Fitting a helical minibinder to a MarR-type protein

A tryptophan, the bulkiest of amino acids, sits on one of the helices at this binding site, and the starting binder meets it with a tiny alanine. The target is an HTH marR-type domain-containing protein from Cellvibrionales, and the binder is a 64-residue minibinder that touches it with two helices. All structures and binding effects described here come from a structure prediction model, not from experiments.

The target sequence: MNKPVAEESGSAQSLMGIPTAVDLLPYLMNRLTSKINRMWLLELRPHGLTIPRWQVLSILKVMDGCRIGELAEMAGSEQAVLSRVVDQMQRDGLIERRPAAEDSRATEVWITPSGDSLYQQLLPQAARHVDRLVRAFDDGEASQMAQSLEKMLDDIAGQ

The starting binder: MEKEKRLKKLRKLFKKLSKKFKKRFKKDKKNGKNPKYPIFLKQLYRFFMQIFQLAYAYIASSDD

Modelled complex:
């Protein structure tokens, strides 16, 4: 069975004519995320990492320690699933748990020096991954996409 | 110096965006009558969070 011809048609200009985003946005975002993750996983696997583990490292590099619930929320994951990932990463020495200063019953997750070192080791691969993603766009396409995403973000986040 | 300045800016933006989505997600749950938006909002949040994670790594990997 042949692939759809939409790849050649430059279907970036396609218009649904439908006022809802019910099928278009969730479908496109899911498909794009899946493809990005498949490509990125190929770079992660030699280092013993999965997409969820990379997400945990990335969030902790940005946020400095956070609670498991917050981590799960920022990763867009179910807390039970993320808790297992955190358990695995703690066993591997990539992160550690600490009691929260303001509530010792609450647990914070922190990146360790080993986790940070692994994250830093992966930065060249991350740069190449980003370059592969953006080089398919010409300047006009990249600008249009950025503007459209920003507009959508402002509308949804501002309401 | 330029690199670190850009990373601080992105870190602040990431935190600000995360708080806005969290606040909006709580508002949508409170309404309870809008089941399509929580799913769509979660997918959108994941997409933007992954993009910000990659942008942070990209800048961190640069020489300048």
């Amino acid at each position: 069975m042949n692939k759809p011809v939409a790849e050649e048609s430059g279907s970036a200009q396609s218009l649904m004519g439908i006022p809802t985003a019910v099928d278009l946005l969730p479908y496109l975002m899911n498909r794009l995320t899946s493809k990005i993750n498949r490509m990125w996983l190929l770079e992660l696997r030699p280092h013993g990492l999965t997409i969820p583990r990379w997400q945990v490292l990335s969030i902790l590099k940005v946020m400095d320690g956070c609670r498991i619930g917050e981590l799960a929320e920022m990763a867009g994951s179910e807390q039970a699933v993320l808790s297992r990932v955190v358990d695995q990463m703690q066993r591997d020495g990539l992160i550690e748990r600490r009691p929260a200063a303001e509530d010792s019953r609450a647990t914070e997750v922190w990146i360790t020096p080993s986790g940070d070192s692994l994250y830093q080791q992966l930065l060249p691969q991350a740069a190449r991954h980003v370059d592969r993603l953006v080089r398919a766009f010409d300047d006009g396409e990249a600008s249009q996409m950025a503007q459209s995403l920003e507009k959508m973000l402002d509308d949804i986040a501002g309401q | 110096m330029e690199k670190e300045k850009r990373l601080k800016k992105l870190r602040k933006l990431f935190k600000k965006l995360s708080k806005k989505f969290k606040k909006r997600f709580k508002k949508d749950k409170k309404n309870g009558k809008n089941p399509k938006y929580p799913i769509f909002l979660k997918q959108l949040y994941r997409f933007f969070m992954q993009i910000f994670q990659l942008a942070y790594a990209y800048i961190a990997s640069s020489d300048d």

Each candidate is made from the current lead, the best design so far, and compared with it. Edits always refer to binder residues.

What does S18W, in the first helix, do? Predicted binding is improved. The serine only grazes target M74, whereas tryptophan lies against both M74 and E70, probably covering surface that the short side chain cannot reach. Elsewhere, binder Y45 gains a hydrogen bond to the backbone of target M74 and binder Q50 gains one to target N37, though some packing on target E73 and G76 is lost. This candidate becomes the current lead.

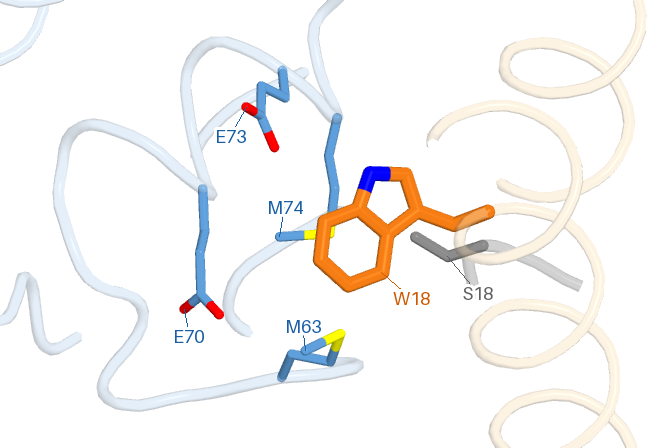
S18W beside target M63, E70, E73 and M74, with the old side chain in gray, the new one in orange and target residues in blue. Here and below, any dashes link polar atoms that lie close in one sampled model; some don't hold up in repeat predictions, and the text doesn't count them.

How about K15R? It leaves predicted binding unchanged. Lysine and arginine both rest on target M63, whose nonpolar side chain offers neither a charge partner. Binder K22 loses its salt bridge to target E73, and the edit is dropped.

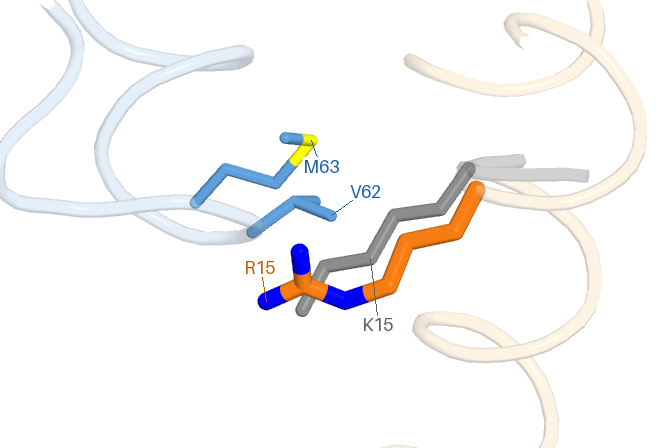
K15R with target V62 and M63.

Does K22R make a difference? Predicted binding is unchanged. Either positive side chain forms a salt bridge with target E73, so arginine seems to repeat what lysine already does. K22 stays.

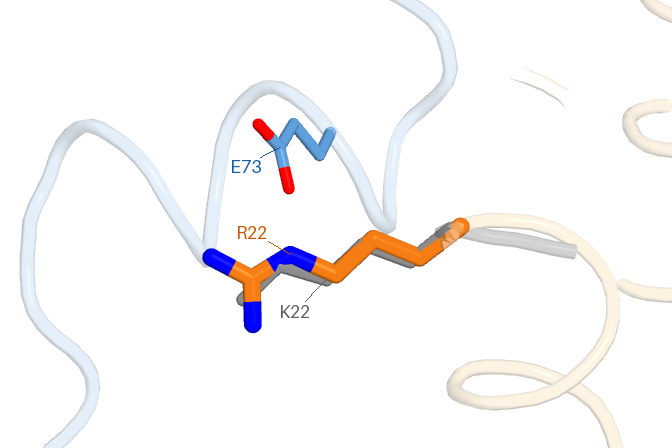
K22R next to target E73.

What happens when Y45F removes a hydroxyl in the second helix? Predicted binding holds steady. The ring still touches target M74, but the hydrogen bonds to the backbone of E73 and M74 disappear. Binder M49 picks up target M74, which may compensate, and binder K22 switches its salt bridge from target E73 to E70. The current lead keeps its tyrosine.

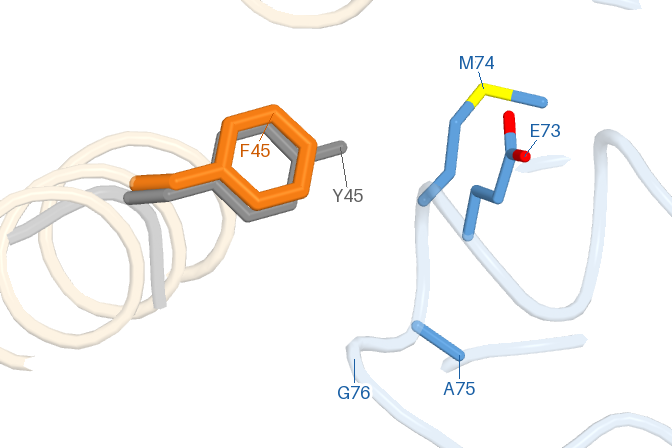
Y45F alongside target E73, M74, A75 and G76.

And L44M? Predicted binding is unchanged, so leucine stays. Methionine keeps the contacts with target M29 and I156 and also reaches M152. Both hydrophobic side chains appear to serve this patch about equally well.

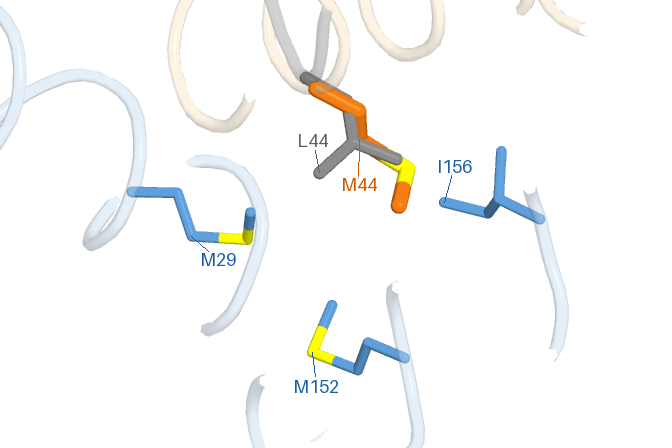
L44M among target M29, M152 and I156.

What if Y45F is paired with S61L? Predicted binding is greatly reduced, and the pair is discarded. In the current lead, Y45 bonds to the target backbone and S61 sits against target L123, but this candidate cannot be placed reliably. Since Y45F alone is tolerated, suspicion falls on S61L or the combination, perhaps because leucine needs more room than serine.

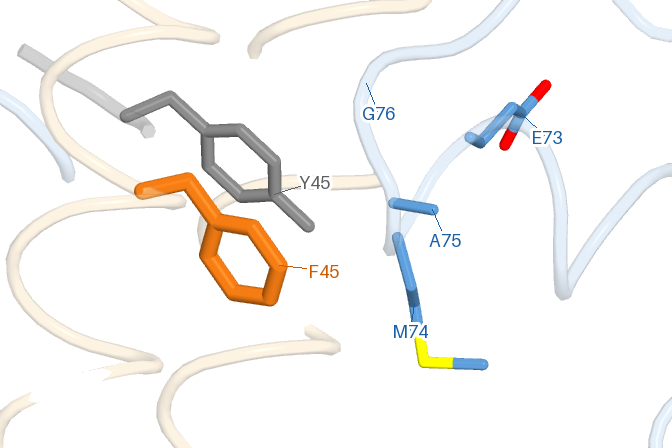
The Y45F edit of this pair, with target E73, M74, A75 and G76.

Does K20R shift anything? There is no real change in predicted binding, and the edit is set aside. Arginine leans on target A157 just as lysine does, while binder W18 trades a contact with target E70 for one with E73.

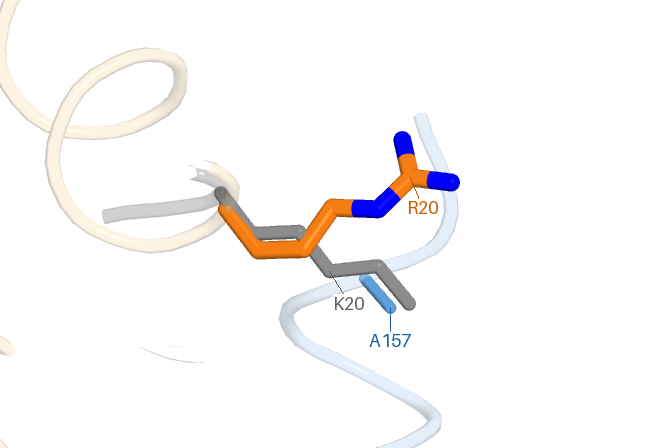
K20R beside target A157.

How does R11H fare? It reduces predicted binding and is not kept. Arginine lies against target V62, and with histidine the binder's placement becomes uncertain. The shorter side chain may miss the valine, but there are no dependable contacts to confirm this.

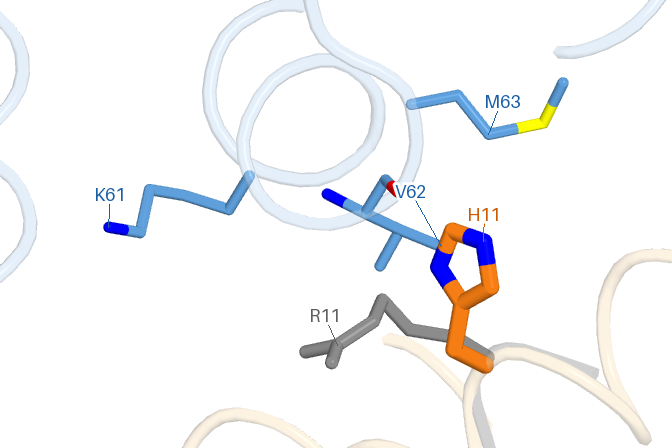
R11H near target K61, V62 and M63.

What do Q53L and L54F do together? Predicted binding is greatly improved. At position 53, glutamine touches target Q55 and S58, while leucine touches S58 and the hydrophobic I59. At position 54, leucine contacts only target H129, while phenylalanine also reaches W40, A126 and V130. Binder M49 gains target A75 as well. Fuller nonpolar packing is the likely reason, though the credit cannot be divided between the edits. Both enter the current lead.

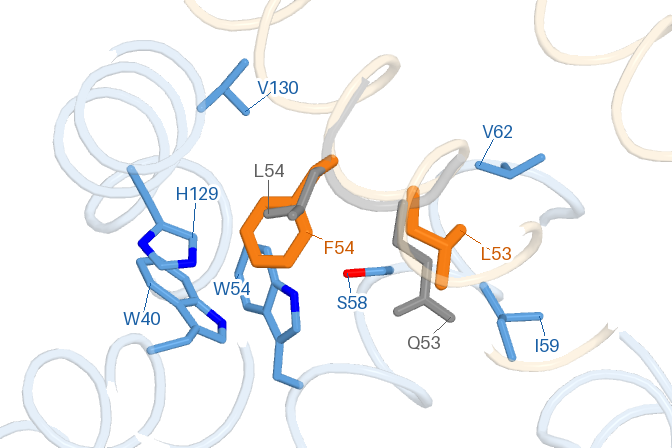
Q53L and L54F with target W40, W54, S58, I59, V62, H129 and V130.

Does K36Y, in the binder's loop, matter? Predicted binding is unchanged, which fits a position where neither side chain makes lasting contact with the target. Binder R24 loses a hydrogen bond to the backbone of target I156, and the edit is left behind.

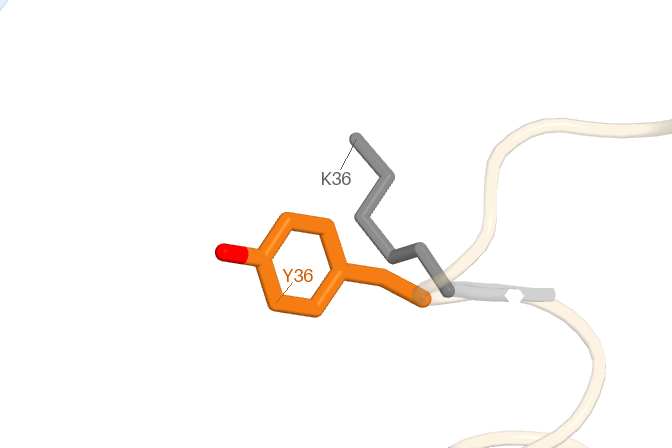
K36Y, with no target residue close enough to draw.

What comes of Q43T with F48N? The result is a large reduction in predicted binding, with no trustworthy placement of the binder. Q43 only brushes target P26 and N30, but F48 presses against target L149 and L153. Putting a small polar amide against those leucines is the likelier cause, although neither edit is tested alone. Both are rejected.

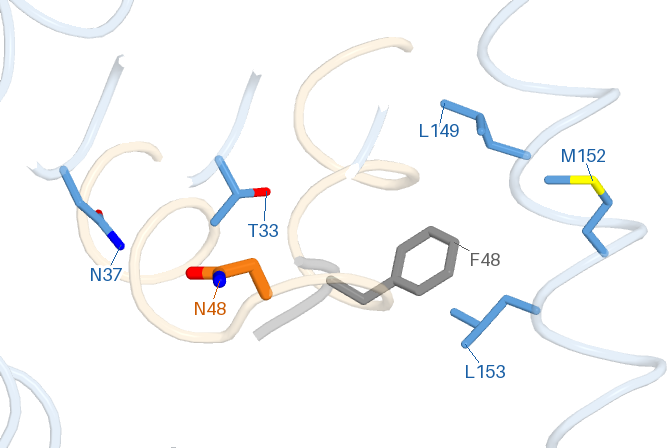
F48N with target T33, N37, L149, M152 and L153.

What if W18E puts an acid in the first helix? Predicted binding is reduced. Tryptophan spans target E70, E73 and M74, whereas glutamate packs only against M74 and brings its negative charge close to E73. Repulsion and lost surface probably both contribute. Binder F21 and R24 also lose contacts, and W18 stays.

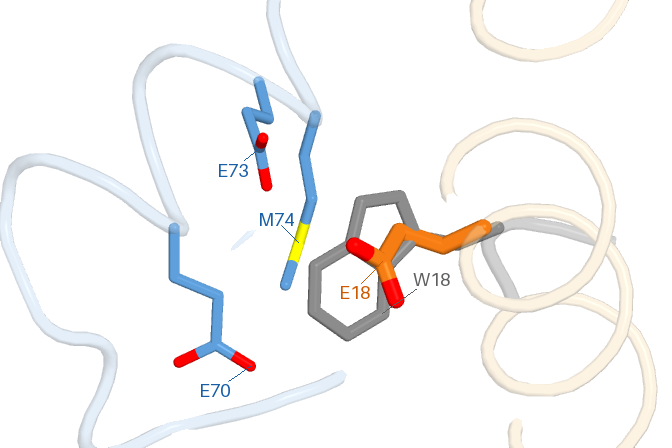
W18E facing target E70, E73 and M74.

How does K15I compare? Predicted binding is improved, and isoleucine joins the current lead. It contacts target M63, as lysine and arginine do, but a wholly nonpolar side chain plausibly suits methionine better. Changes elsewhere may help too: binder W18 gains a hydrogen bond to target E73, and binder Y37 and Y45 reach target V22 and G76 respectively. Binder F14, however, lets go of target M63.

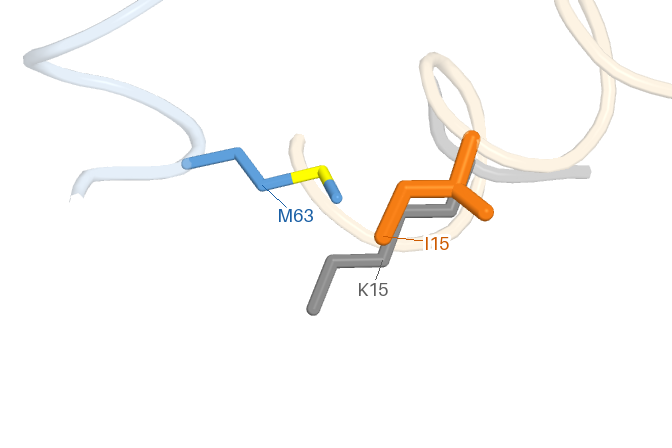
K15I beside target M63.

What about Y37R with L53F? This pair reduces predicted binding and is dropped. Tyrosine in the loop rests on target V22 and P26, while arginine finds no stable partner. Phenylalanine at 53 keeps leucine's contacts with target S58 and I59, but the binder loses hydrogen bonds to target E73 and the K61 backbone. The lost loop contact, the extra bulk or both could be responsible.

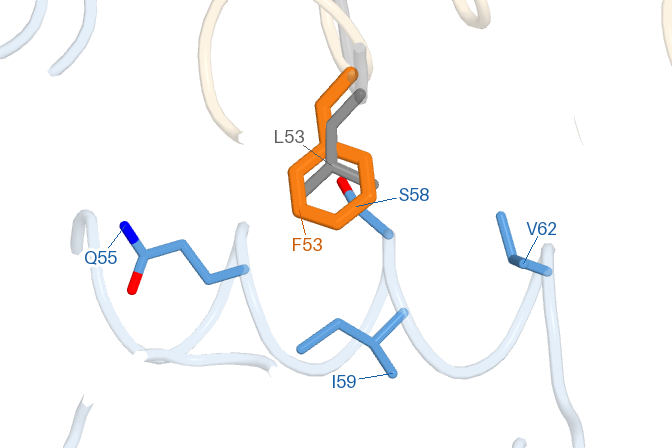
L53F with target Q55, S58, I59 and V62.

Where do R46K and F54P take the design? Predicted binding is sharply reduced, no reliable complex emerges, and the current lead stands. R46 normally bonds to the backbone of target G76, and F54 nestles among target W40, A126, H129 and V130. Proline is the stronger suspect, since it removes that ring and tends to disrupt a helix.

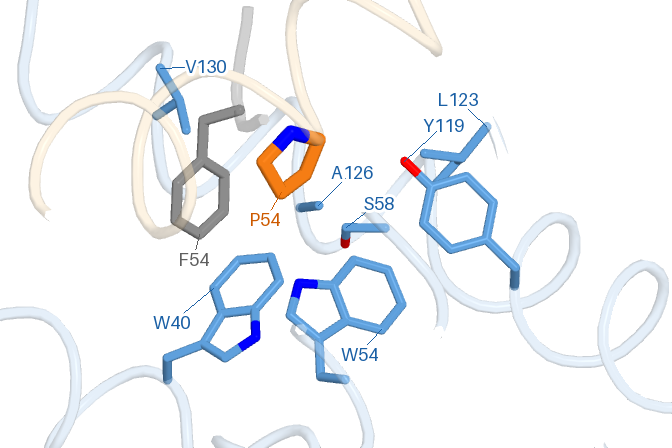
F54P with target residues including W40, W54, A126 and V130.

What if R46K comes with Q50T instead? Predicted binding is improved, and both edits are carried forward. Lysine stays against target G76 without arginine's hydrogen bond. Threonine, like glutamine, only skims target T33, N37 and Q55, and it adds a light touch on I36. Those contacts do little to explain the gain. It may come from a closer fit nearby, as binder Q43, M49 and F52 now meet target N30, Q55 and V62 respectively. Neither edit can be credited alone, but the result adds to the case against proline in the previous pair.

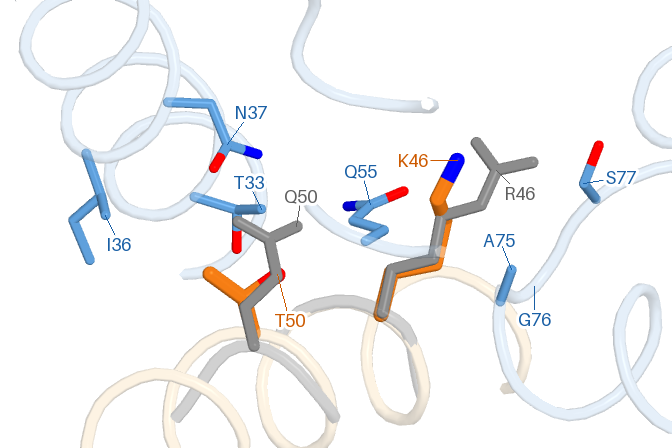
R46K and Q50T with target T33, I36, N37, Q55, A75, G76 and S77.

Is there an effect from K16R? Predicted binding is unchanged. Neither side chain engages the target consistently, and lysine is retained.

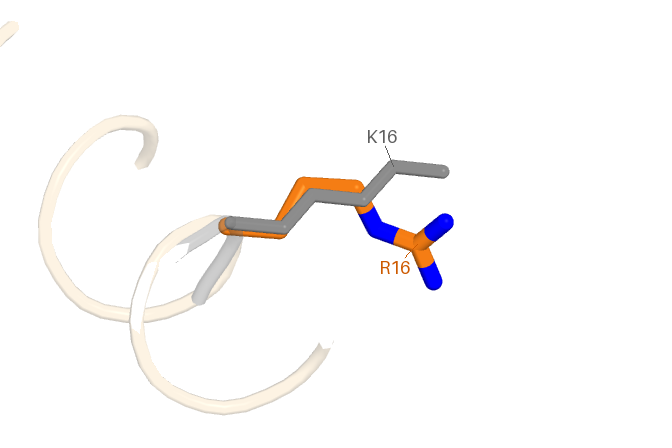
K16R, with no target residue within drawing distance.

How do I39F and Y56F perform? They leave predicted binding where it was and are not adopted. Position 39 has no regular target partner before or after. At 56, the ring still lies on target K61 and V62, so the lost hydrogen bond to the K61 backbone seems dispensable.

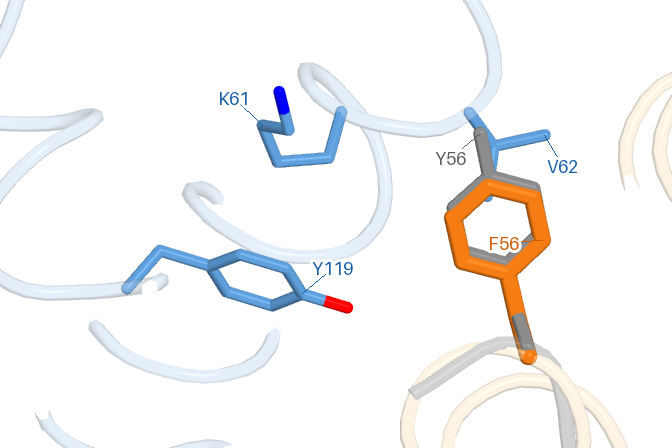
Y56F near target K61, V62 and Y119.

And K16R together with I39F? Again predicted binding is unchanged, and the current lead stays. Neither position holds on to the target with either side chain. Binder R11 gains a salt bridge to target D64 and binder L53 touches target Q55, without evident benefit.

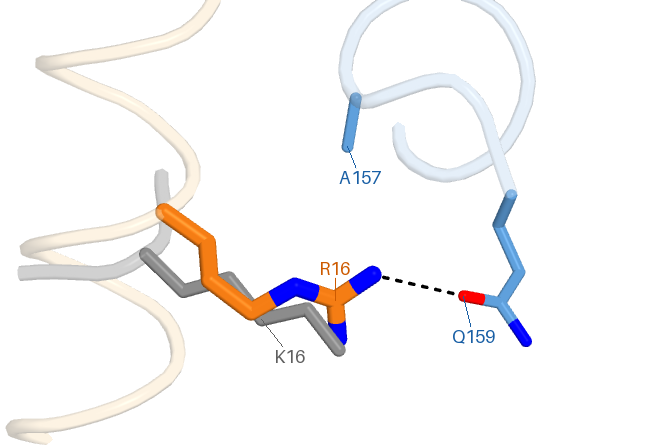
The K16R edit of this pair, with target A157 and Q159.

The best design overall carries K15I, S18W, R46K, Q50T, Q53L and L54F. Its interface is modelled with confidence, and its predicted binding is greatly improved over the start.

The final binder: MEKEKRLKKLRKLFIKLWKKFKKRFKKDKKNGKNPKYPIFLKQLYKFFMTIFLFAYAYIASSDD

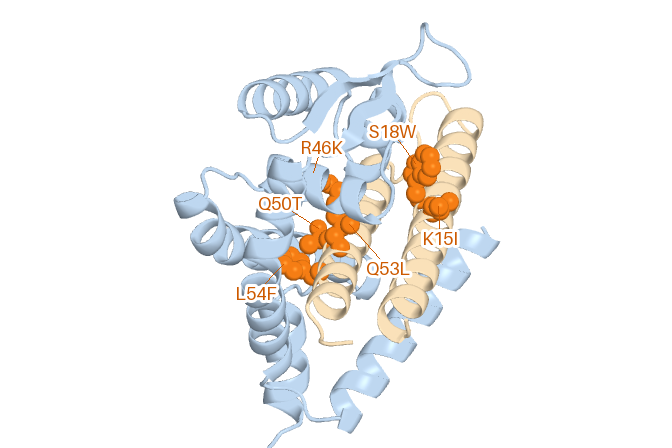
The whole final complex, with the target in pale blue, the binder in pale orange and side chains that differ from the start as orange spheres.

For this target, the predictions favor well-fitted nonpolar side chains on both binder helices. On the first, that means isoleucine at 15 against target M63 and tryptophan at 18 across target E70, E73 and M74. Arginine is preferred to histidine at 11, and either lysine or arginine at 22 can pair with target E73.

On the second helix, they favor leucine at 53 by target I59 together with phenylalanine at 54 between target W40 and V130, and lysine at 46 together with threonine at 50. Hydrophobic residues at 44, 47 and 48 cover the target patch around M29, L149 and L153. The rings at 45 and 56 appear not to need their hydroxyls.

The predictions argue against an acid at 18. On the less certain evidence of paired edits, they also discourage a small polar residue at 48, proline at 54, a bulky side chain at 61, and arginine at 37 combined with phenylalanine at 53. Swapping lysine for arginine, or editing the noncontacting positions 16, 36 and 39, brings no predicted gain.